Mutating a minibinder against a DUF488 domain-containing protein

The target is a DUF488 domain-containing protein from Bacteroidota.

Target sequence: MLMEFFTIGVYNSTEQEYFKKLTENNIDTFCDIRQRRGVRGAKYAFVNSTRLQEKLKELDIQYGHVIELAPTTDIRDLQKEADAQQGELKRDRNKLGKVFTIAYMDRILSNFDFDSFINKLNEVGANRVVLFCVEEKPEACHRSIVTDKLEKLGYKITHL

Starting binder sequence: MKIIFNPNYVIFEKDGKTEYFDDEFKDIAETIDFLKYLRAELEESEDVTDEDLDEYISVLKKLQ

Co-folded model of the target and the binder:
């Protein structure tokens, strides 16, 4: 078994930098773990659902929306309260709060079947799998919580 | 304001300004939910402001 997992964010990346990271690391499968697959404004619109999927298809990268790994609205609200208390924008966040992390683990990951997820990835020939959410730093995003679990299951993790 | 719906996008046009949003929009309620999602993020954007989103949401609610 040689499947590897990666993470990627988009904030503070150009379109060219973002897709170059995927191709240079030979990513073959892209797991979008956002609740909603859009951002406001033009700067990062290249990760809006339709544009992203068209570009990934051009690059021969398989796409899946793994909404089961997305935080729900109430979980996201816990982190927005923490961000507001610190005067931070989502784009500038350095680290997830403990309340968010506990809620995400208890409500999302406790119900997530990692064996089924891995089996489905194996069935489609996924070998180099990236998990995407928008935050610049992985520790500011639920993708790092997911990869901590995958690492404990024995998978290699690379943050792009 | 002119509003164009499609299952994969919504477009708002006002005073020569066009704003395009790309997601799965089954109905007006889903579109409102998406705009509320964007509005609830503490993100700033020169081209799509909190006030823009509030207006889009208000107009969509009148169409329900």
């Amino acid at each position: 078994m040689l499947m590897e997992f990666f993470t990627i964010g988009v904030y503070n990346s150009t379109e060219q930098e973002y897709f170059k990271k995927l191709t240079e690391n030979n990513i073959d499968t892209f797991c979008d773990i956002r609740q909603r697959r859009g951002v406001r404004g033009a700067k990062y619109a290249f990760v809006n659902s339709t544009r992203l999927q068209e570009k990934l298809k051009e690059l021969d990268i398989q796409y899946g929306h793994v909404i089961e790994l997305a935080p729900t609205t109430d979980i996201r609200d816990l982190q927005k309260e923490a961000d507001a208390q610190q005067g931070e924008l989502k784009r500038d966040r350095n680290k997830l709060g403990k309340v968010f992390t506990i809620a995400y683990m208890d409500r999302i990951l406790s119900n997530f079947d990692f064996d089924s997820f891995i089996n489905k990835l194996n069935e489609v020939g996924a070998n180099r799998v990236v998990l995407f959410c928008v935050e610049e730093k992985p520790e500011a995003c639920h993708r790092s919580i997911v990869t901590d679990k995958l690492e404990k299951l024995g998978y290699k993790i690379t943050h792009l | 304001m002119k509003i164009i719906f499609n299952p994969n996008y919504v477009i708002f046009e006002k005073d020569g300004k066009t704003e395009y949003f790309d997601d799965e929009f089954k109905d007006i309620a889903e579109t409102i939910d998406f705009l509320k999602y964007l509005r609830a993020e503490l993100e700033e954007s020169e081209d799509v402001t909190d006030e823009d989103l509030d207006e889009y949401i208000s107009v969509l609610k009148k169409l329900q």

Every structure here, and every judgment that a mutation strengthens, weakens or preserves binding, is computed rather than measured.

1. Predicted binding of the target after E41D+V48N remains comparable. In the binder's first helix, E41 forms salt bridges with target R76 and K90, whereas the shorter D41 hydrogen-bonds to target Y11. Binder loop position 48 lets go of target R40 and G41. The pose shifts, and a new salt bridge from binder E19 to target R40 may offset some losses. We keep the starting design.

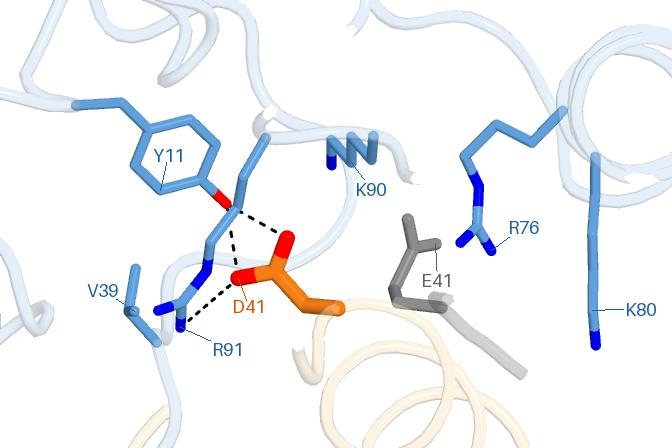
E41D, with the old side chain in gray, the new one in orange, and target residues including Y11, R76 and K90 in blue. Each close-up shows one of several predicted models, with close polar atoms joined by dashes; the discussion ignores those that don't recur across predictions.

2. E30D leaves the binder's predicted hold on the target far tighter. Both acids reach from the first helix to form a salt bridge with target R36, but the variant adds a backbone hydrogen bond from binder E24 to that arginine. Aspartate is one methylene shorter, which perhaps lets the nearby loop settle closer. This becomes the best design so far.

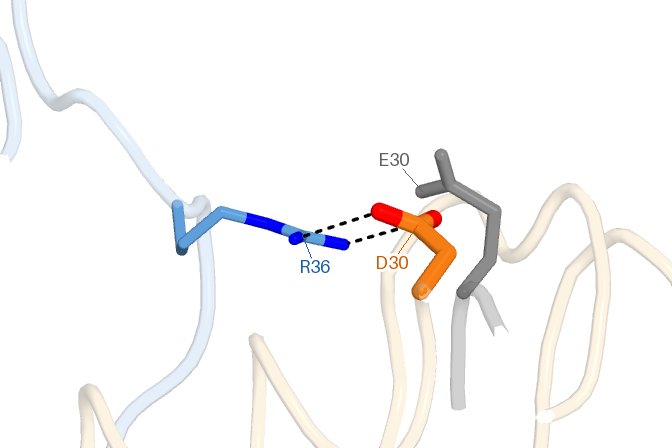
E30D beside target R36.

3. If we make D23L+L53F, the binder is expected to bind far worse. Binder D23, in a loop, pairs with target R36 and R37 and hydrogen-bonds to the latter's backbone, while L53, in the second helix, rests against target R40. The variant cannot be placed reliably on the target. Lost charge and added bulk are both plausible causes, and we keep neither mutation.

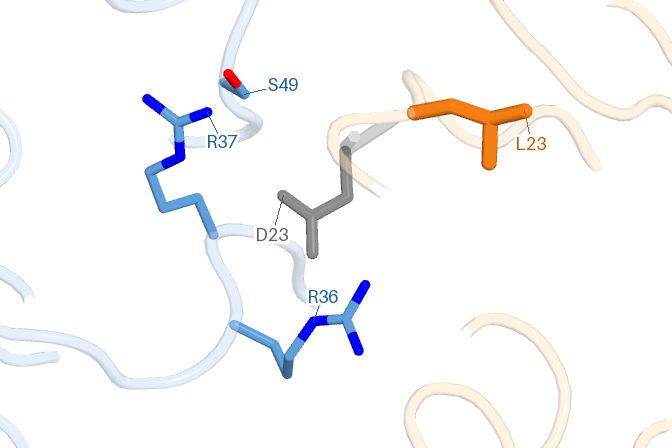
D23L, with the variant laid onto the earlier design's pose, near target R36, R37 and S49.

4. In silico, D47M should lower affinity for the target. Binder loop residue D47 lies against target G41 and hydrogen-bonds to the backbone of target A42. Methionine finds no lasting partner, and the binder shifts, making some new contacts but breaking links from its D23 and E24 to target R36. The aspartate may therefore help position the whole binder, and it stays.

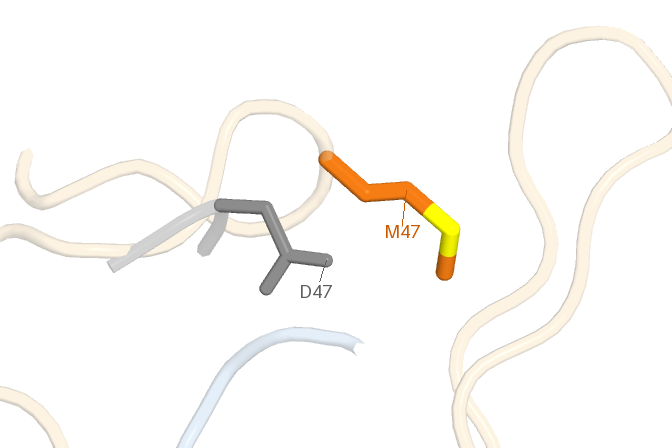
D47M, with the old binder laid onto the new pose and no target residue near enough to draw.

5. Applied to this binder, D22E+K62E is predicted to be beneficial for binding. On the binder's third strand, D22 touches target N48, S49 and T50. The longer E22 hydrogen-bonds to the backbone of target R51 as well as T50, at the start of a helix, where exposed amides generally welcome a carboxylate. Binder position 62 has no persistent contact either way, though extra negative charge could suit this basic site. We cannot divide the credit, and both mutations go forward.

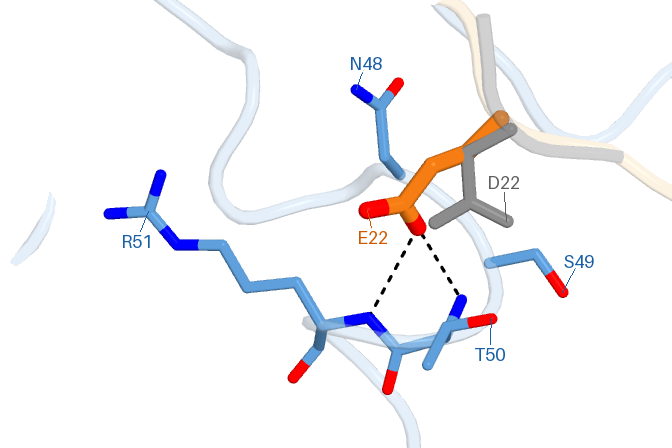
D22E among target N48, S49, T50 and R51.

6. The change is L53I, and the modelled hold is neither tighter nor looser. Leucine and isoleucine both lean on target R40 from the second helix, so either seems able to cover the hydrocarbon part of that arginine. The best design so far keeps L53.

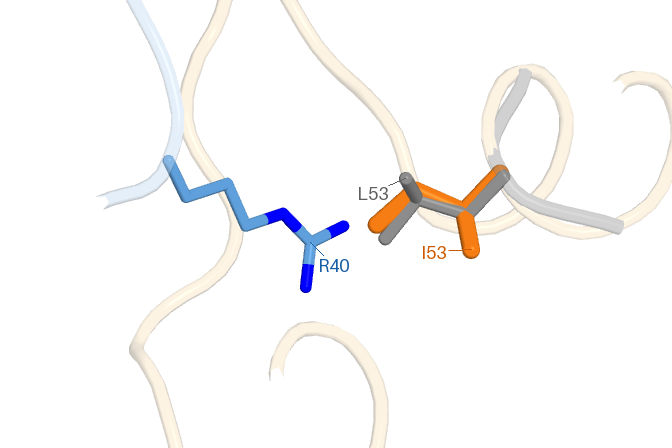
L53I next to target R40.

7. After F34K+E44Y, predicted binding deteriorates sharply. Binder F34, in the first helix, sits against target R36 and G38, and binder loop residue E44 touches target R40. No dependable arrangement emerges for the variant, so we have no new contacts to read. A lysine facing an arginine is a likely liability, but the tyrosine may contribute too. Both are dropped.

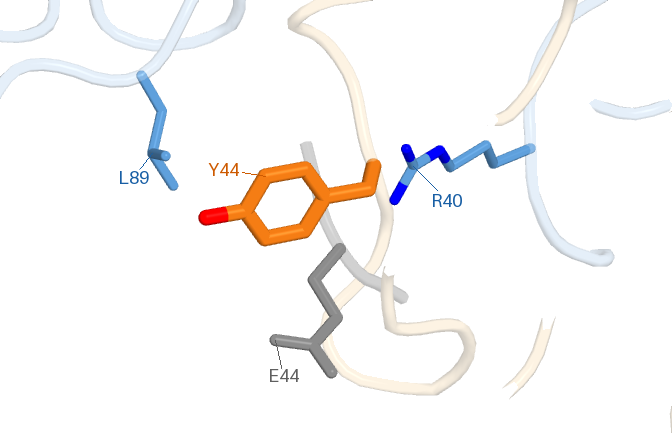
E44Y with target R40 and L89.

8. A40D leaves the computed hold tighter than that of the best design so far. Alanine, in the binder's first helix, only grazes target K80. Aspartate lies against that lysine and forms a salt bridge with it, which probably explains the gain, even though binder E41 loses its bridge to target K90. We carry A40D forward.

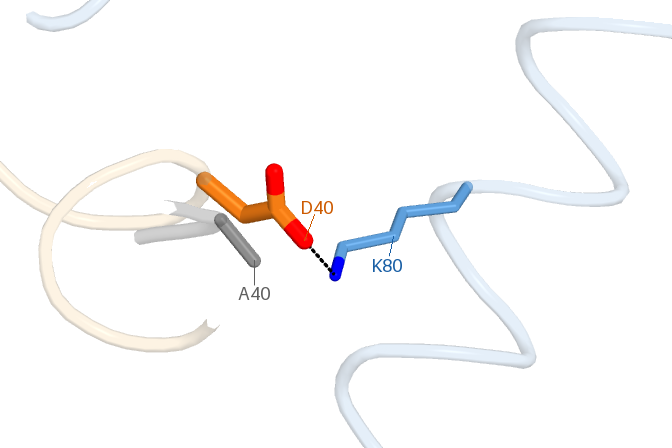
A40D beside target K80.

9. With Y37E, the binder is predicted to bind worse. Y37, in the first helix, rests on target Q35 and R36. Glutamate turns instead to target R76 and K80, forming salt bridges but also approaching the negative charge of target D77. Meanwhile binder E41 loses target R76. The new charge pairs apparently do not repay what is given up, so Y37 stays.

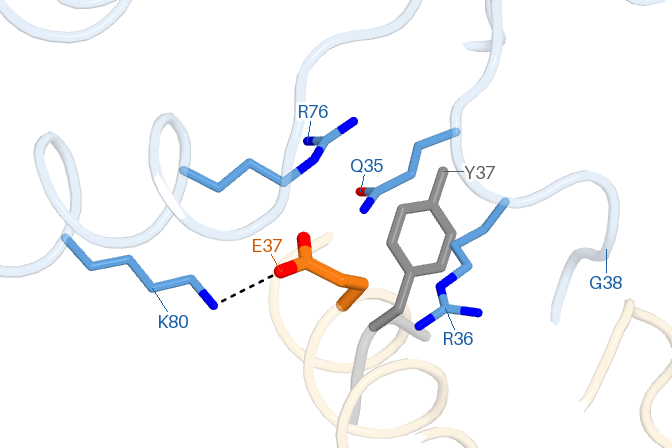
Y37E with target Q35, R36, G38, R76 and K80.

10. By computation, E41D+L42E should lower affinity. Binder E41 now pairs with target R76, K80 and R91, while D41 pairs with R76 and K90. In the adjoining binder loop, E42 gains a hydrogen bond to the backbone of target R40 but puts a charge against target V39, where leucine offers a nonpolar surface. Either shorter reach or that mismatch could be responsible, and we keep neither mutation.

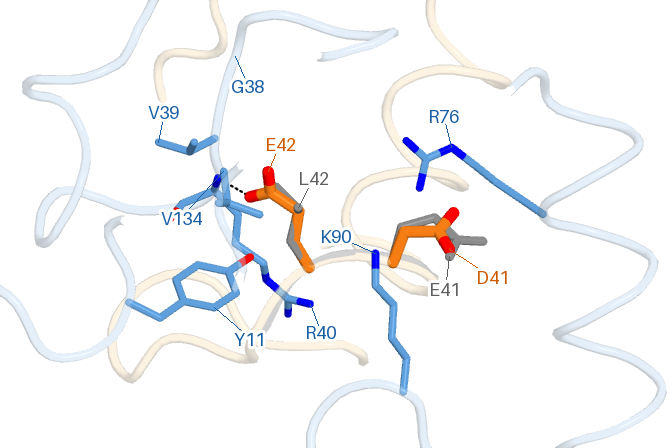
E41D+L42E amid target residues including V39, R40, R76 and K90.

11. Y37D is predicted to be strongly detrimental to binding. The aspartate makes a salt bridge with target R36, but the ring's packing against target Q35 and R36 is gone. As in step 9, binder E24 loses its backbone bond to target R36, and binder E41 loses target R76. Both acids disturb the same neighbors, suggesting that the tyrosine helps organize this region. We retain it.

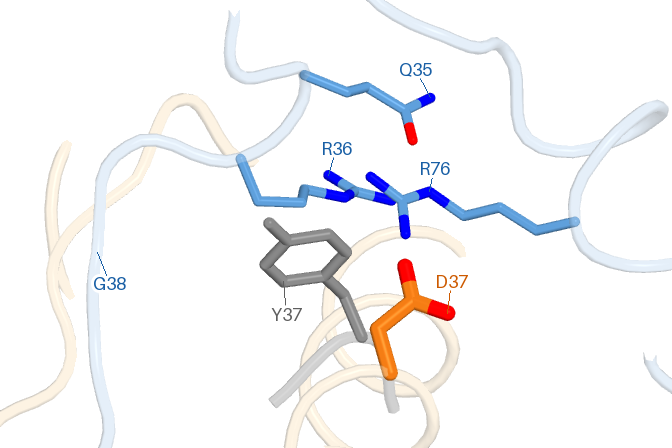
Y37D with target Q35, R36, G38 and R76.

12. The mutation is E19N, and the predicted hold is about the same. Neither side chain at this third-strand position engages the target consistently in the current pose, which probably explains why its charge is dispensable. The best design so far stands.

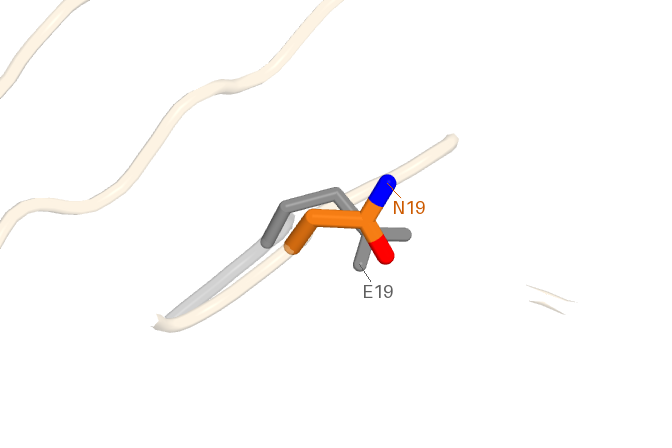
E19N, with no target residue close enough to draw.

13. Modelled binding after L38I+L53I remains comparable. At position 38 in the binder's first helix, isoleucine preserves leucine's contact with target V39 and its backbone hydrogen bond to target R40. It also leans on that arginine, while binder I53 now only brushes it. This patch seems to tolerate modest changes in nonpolar shape, and we keep the leucines.

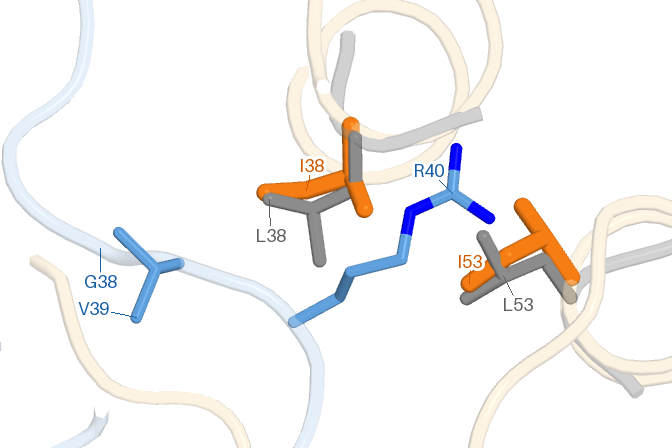
L38I+L53I alongside target G38, V39 and R40.

14. E43D leaves the expected hold on the target as it was. In this binder loop, both acids lie against target Y11 and hydrogen-bond to it through their backbone. Shortening the side chain preserves the charge and these contacts, so length appears to matter little here. We stay with E43.

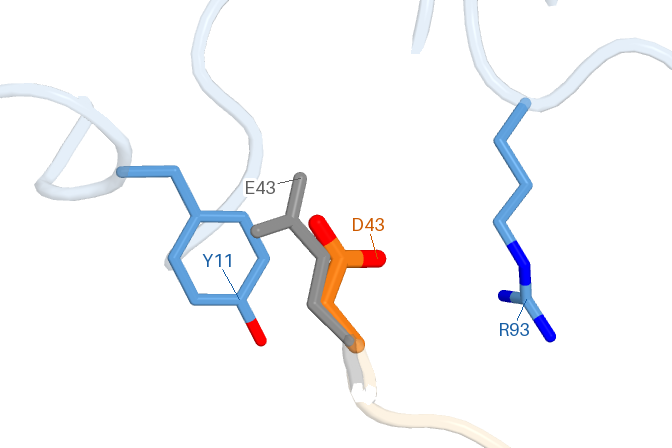
E43D with target Y11 and R93.

15. If we make F34Y, the binder is predicted to bind worse. Tyrosine meets target R36 and G38 just as phenylalanine does, but binder D23 loses its hydrogen bond to the backbone of target R37. The added hydroxyl may fit poorly against this target loop, although the ring's own contacts do not explain the loss. F34 remains.

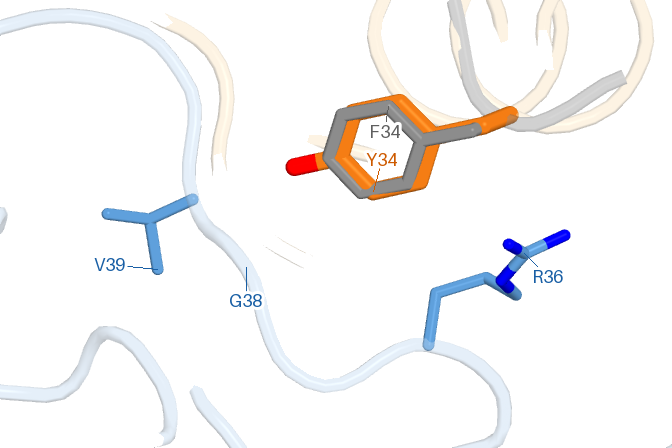
F34Y beside target R36, G38 and V39.

16. In silico, E43R should reduce affinity. The arginine gives up glutamate's contacts with target Y11 and only skims target R91, while binder E41 loses its salt bridges to target R76 and K80. Since aspartate is tolerated here, we can infer that positive charge, or perhaps bulk, is unwelcome near these basic target residues. We discard the mutation.

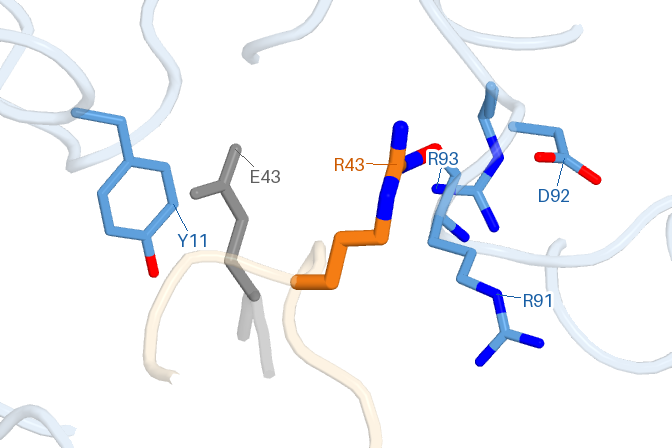
E43R with target Y11, R91, D92 and R93.

17. Applied together, E24P+L42I are predicted to be neutral for binding. Proline removes the binder's salt bridge from position 24 to target R37 but preserves the backbone bond to target R36. Binder I42 still covers target V39, and its backbone bond moves from target R93 to R40. Main-chain bonding and nonpolar contact may be what count at these loop positions. Neither mutation is adopted.

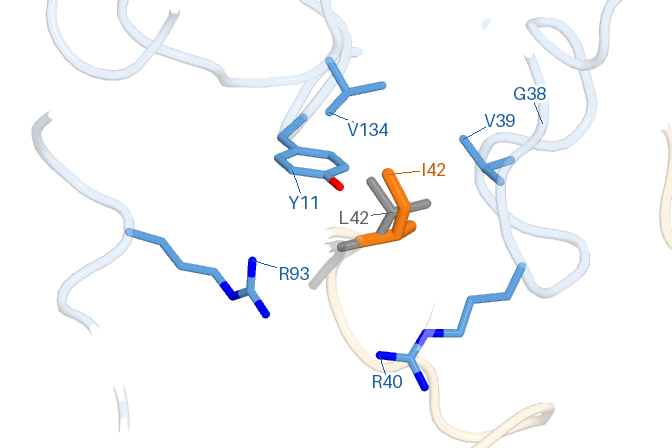
L42I among target residues including V39, R40, R93 and V134.

18. The change is D23E+F34G, and the computed hold is looser. Binder E23 keeps the salt bridge to target R36 but loses the bond to the backbone of target R37. Glycine leaves almost nothing of the ring's contact with target R36 and G38, and binder E22 comes away from target T50. The missing ring is a plausible cause, but this step does not isolate it. We keep neither mutation.

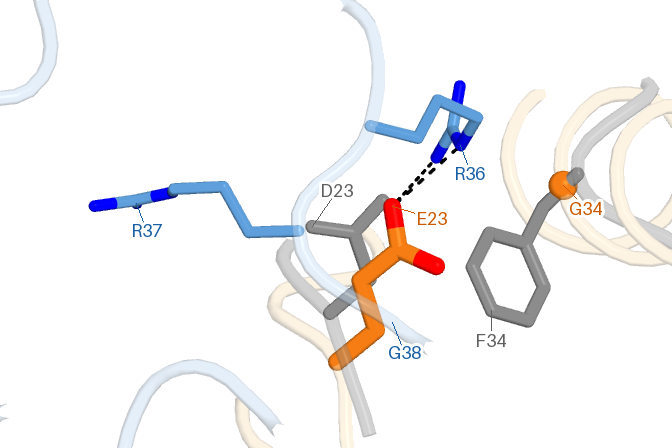
D23E+F34G with target R36, R37 and G38.

The best design overall comes from step 8 and carries D22E+E30D+A40D+K62E. It is predicted to bind far better than the start, with a confidently modelled interface.

Final binder sequence: MKIIFNPNYVIFEKDGKTEYFEDEFKDIADTIDFLKYLRDELEESEDVTDEDLDEYISVLKELQ

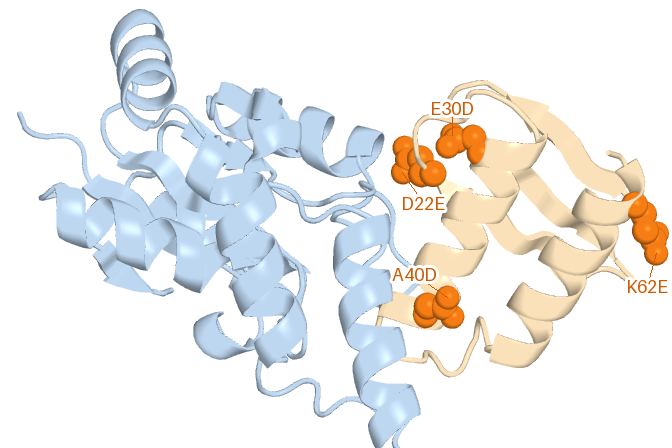
The whole final complex, with the target in pale blue, the binder in pale orange, and side chains that differ from the start as orange spheres.

So what does this target want? The predictions favor an acidic binder with its carboxylates precisely placed. The clearest cases are aspartate at binder position 30, facing target R36, and at position 40, facing target K80. Binder E22 meets the target helix at T50, and is favored together with K62E. Binder D23, E41, D47 and D50 extend this polar network, and position 43 accepts either acid against target Y11.

Among those charges, the predictions favor uncharged packing against the target loop from Q35 to G41. That means phenylalanine at binder position 34, tyrosine at 37, and aliphatic side chains at 38, 42 and 53, where variants carrying isoleucine fare about as well as those with leucine.

They disfavor an acid at binder position 37, even when it makes salt bridges, as well as tyrosine at 34, arginine at 43 and methionine at 47. Every variant that replaces binder F34 or D23 is predicted to bind worse, although D23 is only ever changed alongside another residue. Against this basic surface, the predictions favor adding negative charge where it finds a partner while leaving the aromatic and aliphatic contacts in place.